Client: The target is an SsgA family sporulation/cell division regulator from Thermobifida: MSGNPVPAAALVAAVPVLAPVGRTERGRVSSATVPPGRALPDKVVVDFGWRSADAHLDLEITVRCWEAEAPPQERWLRAFCTERDIMQRCTVGAADWAAPAPAPDAAWSTRSLTVDGTARPFTVLTTGHSWVAAAVLDADWVVRLFAPAEPTGLTALRRVTDPDDLRPLLGRG

The starting minibinder is: SDLDKKLDVDIFDYDDQIIIRIKYDANLGDDPDEVEKKIIEIISEAKKEFVKELKKNPELEVKIVKRDVDGIVIWIISIKPKQ

This is the structural model for those sequences.
Amino acid sequence: MSGNPVPAAALVAAVPVLAPVGRTERGRVSSATVPPGRALPDKVVVDFGWRSADAHLDLEITVRCWEAEAPPQERWLRAFCTERDIMQRCTVGAADWAAPAPAPDAAWSTRSLTVDGTARPFTVLTTGHSWVAAAVLDADWVVRLFAPAEPTGLTALRRVTDPDDLRPLLGRG
Amino acid sequence: SDLDKKLDVDIFDYDDQIIIRIKYDANLGDDPDEVEKKIIEIISEAKKEFVKELKKNPELEVKIVKRDVDGIVIWIISIKPKQ
């Protein structure tokens, strides 16, 4: 059942929502998904501001339950980079946003981030336009991070337990 | 398996358009025609909701992009009023 706003309290109760540790603004929930026939969300997308050197970056963190997601994460990370390029061009109104993008050089790496006190390996894909990282939190939950460039200084994520740390999804969308 | 659970659907409301993003893994063996039918239903429902929000029945511009990345199929649909 979709279409209704999801209160922040319901989000943090149902999904292990994560926020970066460090200098950030309150998270803005940009998407929450309630599966058909269910009462509780199984996916949350939260945008954070991250201060990196002389730049502010939009850092998007998605936490989701994904029964159909199969290893390896590489296929989904490559798709993520493609989807983000198209979305970015579409939202800024580029005249030919539907045109194929050049295939960017891709660099794979592994980066350890602490998630709620526990070090976890993230698979990272870096392109000329994207920094995407993903990890499995447990059998059913996946976290993905996206930024237009490496979020310098990011070493840890924390569980959001206070719903007041999030701005709720607003209808002006 | 239930196709609804295999589609990763997000709908984004912007000031000047709605963008629908749908992803699925074609390697799971679902019938492509059944998947496309479901996607068209999702687009149709989103258009109806968008028209309700506009309090008017304007002509709509719909643009669809489809990409296949190693078997992960991505649909991005932009819906906005003409002019």

Consultant: All structures and binding effects here are model predictions, and none has been measured.

Client: What does the swap D70W do?

Consultant: It scores above the start and becomes the template. In a binder loop, Asp70 forms a salt bridge with target Arg78. Tryptophan gives that up but lies against target Glu74, Arg75 and Arg78, keeping the backbone hydrogen bond to Arg75. Its broad ring may suit those long side chains.

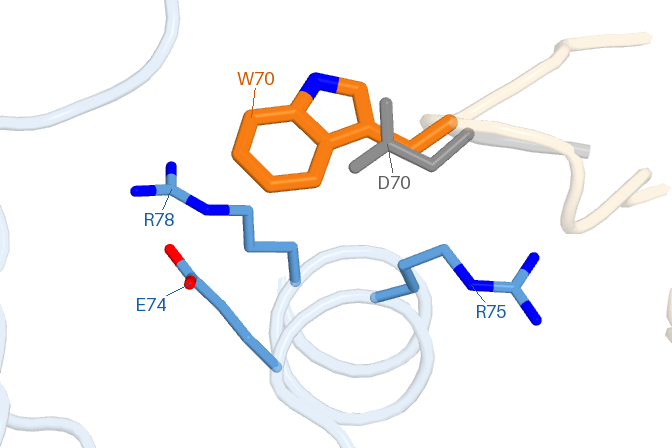
D70W beside target Glu74, Arg75 and Arg78, with the old side chain gray, the new one orange and the target's residues blue. Dashes in these pictures mark polar contacts in a single prediction; only those that persist from model to model count as bonds in the text.

Client: How about D2F, I18E and D25R together?

Consultant: That candidate is a far poorer predicted binder, and the model cannot place it reliably. Of these binder positions, only Asp25 has a steady partner, target Arg75. Arginine there could turn attraction into repulsion, though the other swaps may contribute.

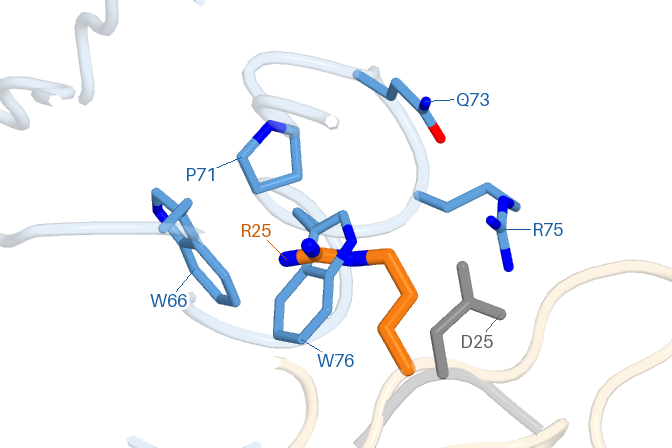
D25R laid onto the template's pose, near target Arg75 and Trp76.

Client: And I11V, R21A and G71N?

Consultant: This one is more likely to bind, by the model, and all three carry forward. Binder Arg21 pairs with target Glu83 but sits near the positive target Lys43. Alanine still touches Glu83 and sheds both charge interactions, which may be a favorable trade. Binder Val11 and Asn71 only graze the target. No swap can be credited alone.

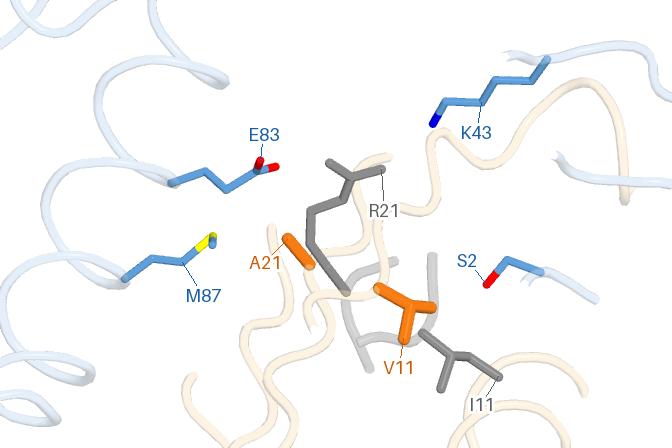
R21A and I11V with target Ser2, Lys43, Glu83 and Met87.

Client: What comes of D8K, D13N and D25Y?

Consultant: The candidate scores below the template. On the binder's first strand, Asp8 pairs with target Lys43, Arg64 and Arg144, whereas lysine pairs with target Glu67. Binder Tyr25 trades the salt bridge to target Arg75 for contact around Trp76, and binder Asn13 leaves target Arg172. Removing acids from a positive surface is a plausible cause.

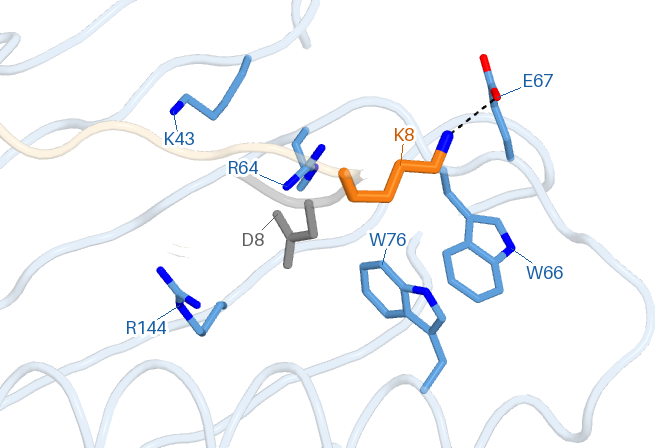
D8K among target Lys43, Arg64, Glu67 and Arg144.

Client: What about W70K alone?

Consultant: Predicted binding is far poorer. Binder Trp70 rests against target Arg75, but lysine finds no steady partner and the binder shifts position. A positive charge is probably unwelcome beside target Arg75 and Arg78.

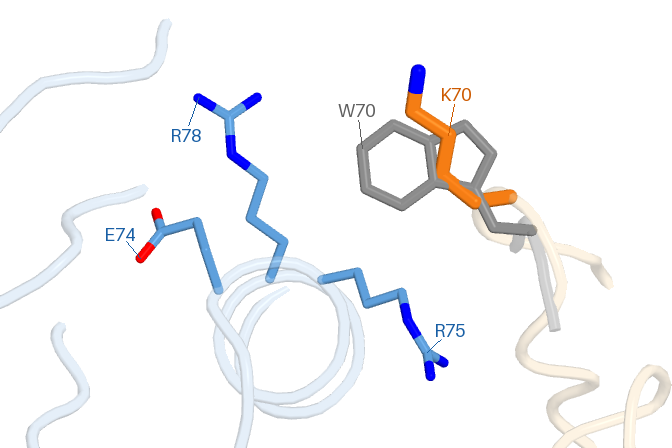
W70K near target Glu74, Arg75 and Arg78.

Client: And L7E?

Consultant: It scores far below the template. Binder Leu7, in a loop, only brushes target Arg64, and glutamate makes no lasting contact. The pose moves, and binder Lys5 loses its salt bridge to target Glu67. Leucine may support the binder's local shape, since its direct contact explains little.

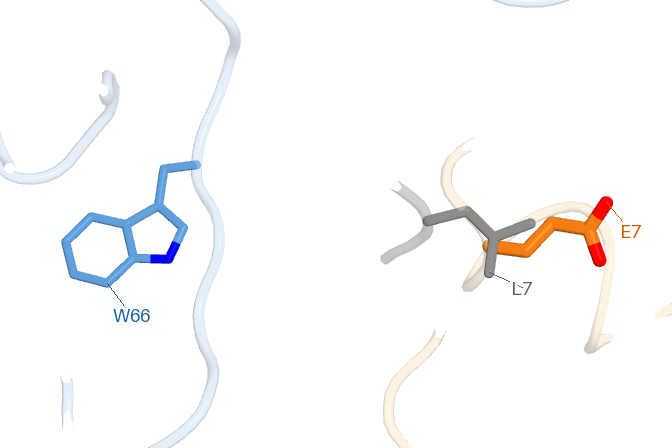
L7E near target Trp66.

Client: How does I72L fare?

Consultant: By the model, it is less likely to bind. On the binder's fourth strand, both side chains lie against target Arg75, Trp76 and Ala79, although the distant pairing of binder Lys5 with target Glu67 disappears. The contacts give no clear reason, but isoleucine's branching near the backbone generally suits strands.

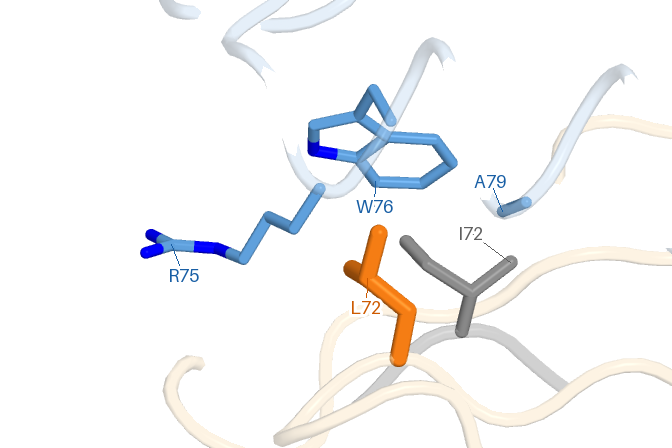
I72L against target Arg75, Trp76 and Ala79.

Client: What happens with D13S, K23E and E53T?

Consultant: The candidate scores about level with the template, which stays. Binder Lys23 forms a salt bridge with target Glu83, while glutamate puts like charges together there, though it ends a similar conflict with target Arg144. Binder positions 13 and 53 both let go of target Arg172. New backbone hydrogen bonds from binder Trp70 and Asn71 to target Arg75 may offset the losses.

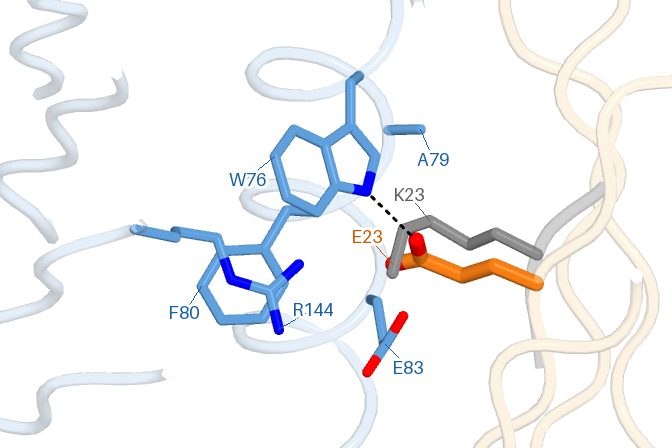
K23E with target Trp76, Phe80, Glu83 and Arg144.

Client: And V73L?

Consultant: It is a better predicted binder and becomes the template. Neither side chain, on the binder's fourth strand, steadily touches the target, but binder Trp70 regains its backbone hydrogen bond to target Arg75. The effect is presumably indirect, perhaps through packing within the binder.

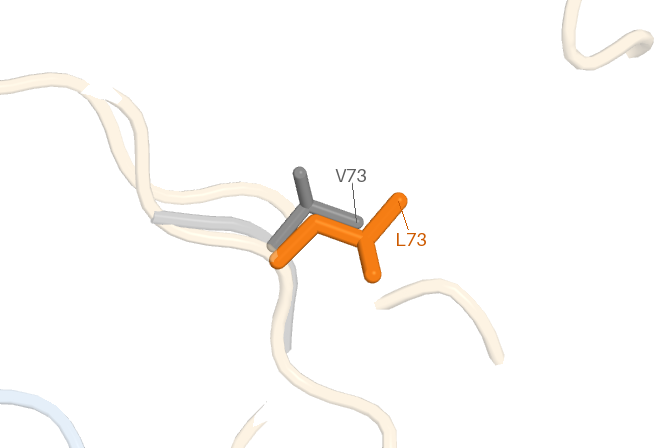
V73L, with no target residue close enough to be drawn.

Client: What does V65G do?

Consultant: The predicted chance of binding is about the same, so valine stays. On the binder's third strand, Val65 nestles against target Ile86, Trp97 and Ala98, while glycine only skims the last two. New contacts, including binder Lys63 with target Ala98 and binder Arg67 with target Thr82, may compensate.

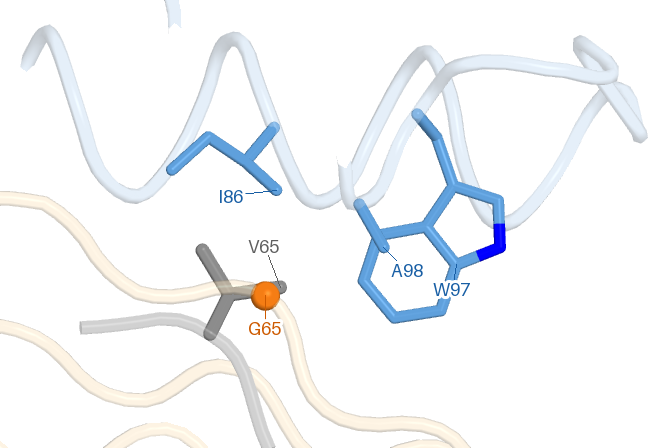
V65G beside target Ile86, Trp97 and Ala98.

Client: How about W70K, I72Q and I76V?

Consultant: They score far below the template, with no dependable pose. W70K is already predicted to be costly alone. In addition, glutamine puts a polar group where binder Ile72 meets target Trp76 and Ala79, and valine shortens the side chain covering target Ile86 and Met87. Their separate costs are unknown.

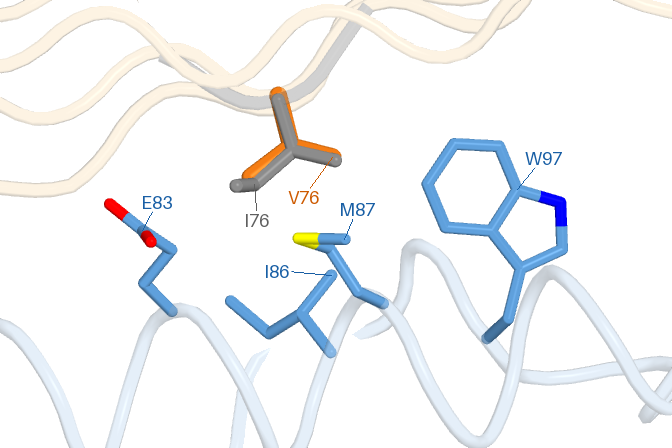
I76V laid onto the template's pose, by target Glu83, Ile86, Met87 and Trp97.

Client: And Q17V, K63F and R67F?

Consultant: The model finds this candidate far less likely to bind. Binder Arg67 hydrogen-bonds to the backbone of target Ala98 and Ala99. Phenylalanine keeps contact with target Ile86 and Pro100, but its ring cannot make those bonds, which may explain part of the drop. Binder Phe63 meets target Trp97 as lysine does, and binder Val17 loses glutamine's faint contacts.

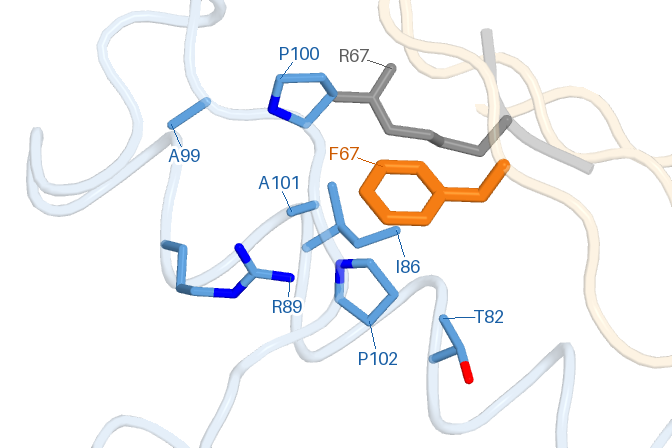
R67F near target Ile86, Ala99, Pro100 and Ala101.

Client: What about D8E, E49D and I76R?

Consultant: The result is a much poorer predicted binder whose position is uncertain. The first two swaps keep their charge but alter reach, at target Lys43 and Arg64 for position 8 and target Met1 for position 49. I76R puts a long, charged side chain against the nonpolar target Ile86 and Met87. It is the likeliest cause, though not isolated.

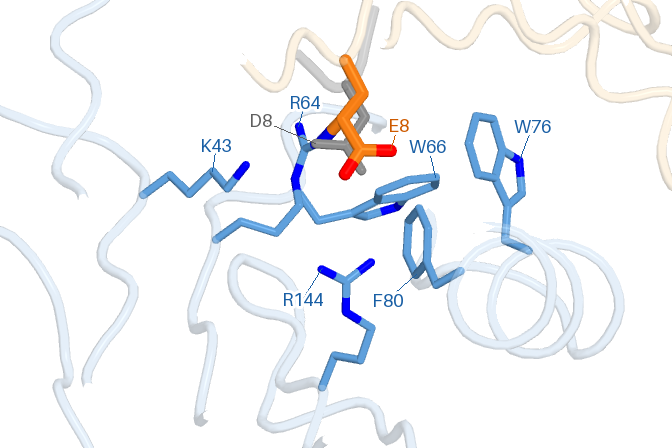
D8E near target Lys43, Arg64, Trp66 and Arg144.

Client: And K23E with N27D and N71Y?

Consultant: This scores far below the template. Binder Glu23 and Asp27 gain salt bridges to target Arg64 and Arg75, respectively, but Glu23 also faces the negative target Glu83. Binder Tyr71 loses asparagine's backbone hydrogen bond to Arg75, and binder Arg67 loses its bond to target Ala99. Since K23E also appears in a candidate that scores level, it cannot simply take the blame.

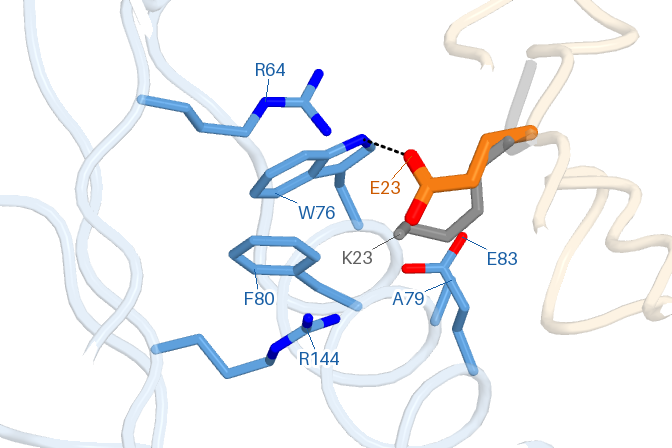
K23E among target Arg64, Trp76, Glu83 and Arg144.

Client: What do V11F, E53W and I72D give?

Consultant: A candidate far less likely to bind, by the model, which settles on no trustworthy arrangement. Aspartate puts a charge where binder Ile72 covers target Trp76 and Ala79. Tryptophan removes the acid that pairs binder position 53 with target Arg172, and phenylalanine adds bulk near target Met1. Any of these could contribute.

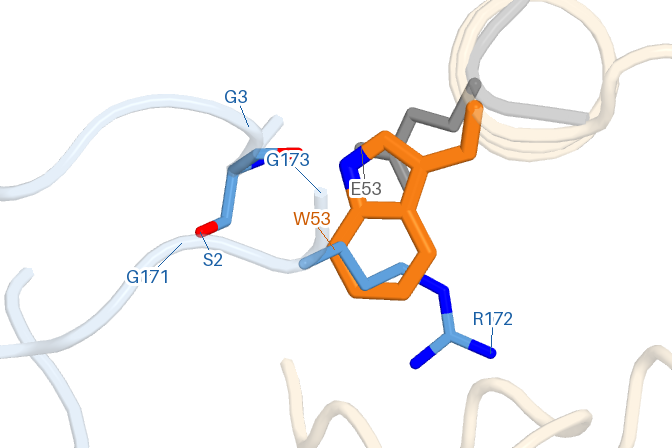
E53W laid onto the template's pose, near target Ser2 and Arg172.

Client: And D15G, E45K and W70D?

Consultant: The candidate scores above the template and replaces it. Binder position 70 returns to aspartate, touching target Arg75 and keeping the backbone hydrogen bond, but leaving target Glu74 and Arg78. Binder Gly15 drops a hydrogen bond to target Arg172, and position 45 has no steady contact either way. The contacts do not explain the gain, and it does not show that aspartate alone beats tryptophan.

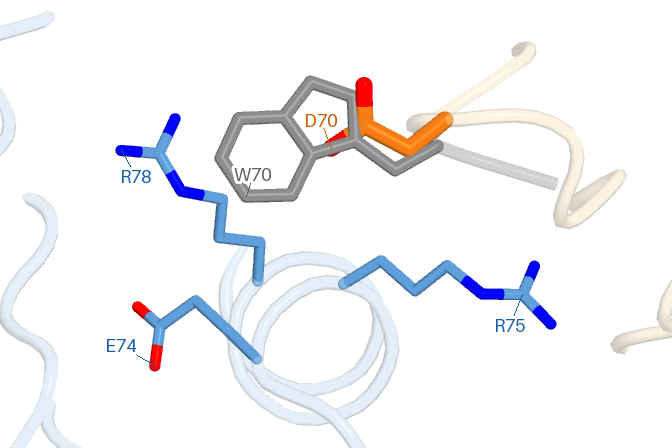
W70D beside target Glu74, Arg75 and Arg78.

Client: Which design is best overall?

Consultant: That last candidate, a far better predicted binder than the start, with a confidently modelled interface. It carries I11V, D15G, R21A, E45K, G71N and V73L, and its sequence is: SDLDKKLDVDVFDYGDQIIIAIKYDANLGDDPDEVEKKIIEIISKAKKEFVKELKKNPELEVKIVKRDVDNILIWIISIKPKQ

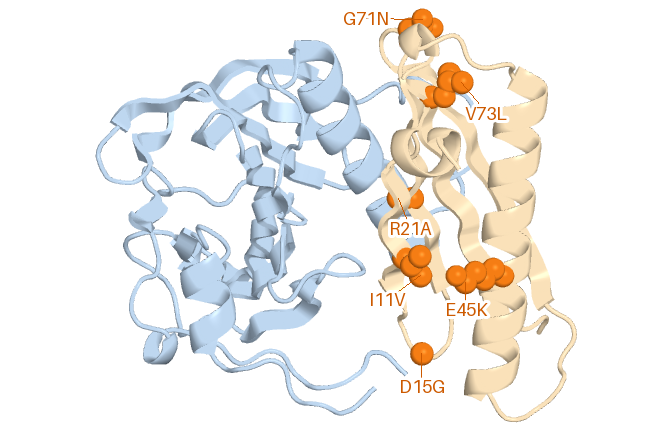
The final complex, with the target pale blue, the binder pale orange and side chains that differ from the start as orange spheres.

Client: What does this target want from a binder?

Consultant: The predictions favor nonpolar strand residues against the target's helical surface from Arg75 to Cys90 and its nearby Trp97. Binder Val69, Ile72, Ile74 and Ile76 form the center, with Phe12 and Ile19 alongside. Position 72 prefers isoleucine even to leucine, while Val65 can shrink.

Around that center, they favor binder acids at 8, 10 and 25, facing target Arg64, Lys43 and Arg75, respectively, and binder Arg67 bonding to the backbone of target Ala99. The best design also has a small residue at 21 and lysine at 23, both by target Glu83. Binder position 70 accepts tryptophan or aspartate, and leucine is favored at 7 and 73 despite little target contact.

The predictions argue against lysine at binder position 70 and glutamate at 7. Less certainly, because these swaps come in groups, they discourage positive charges at 8 and 25, polar or charged side chains at 72 and 76, and phenylalanine at 67.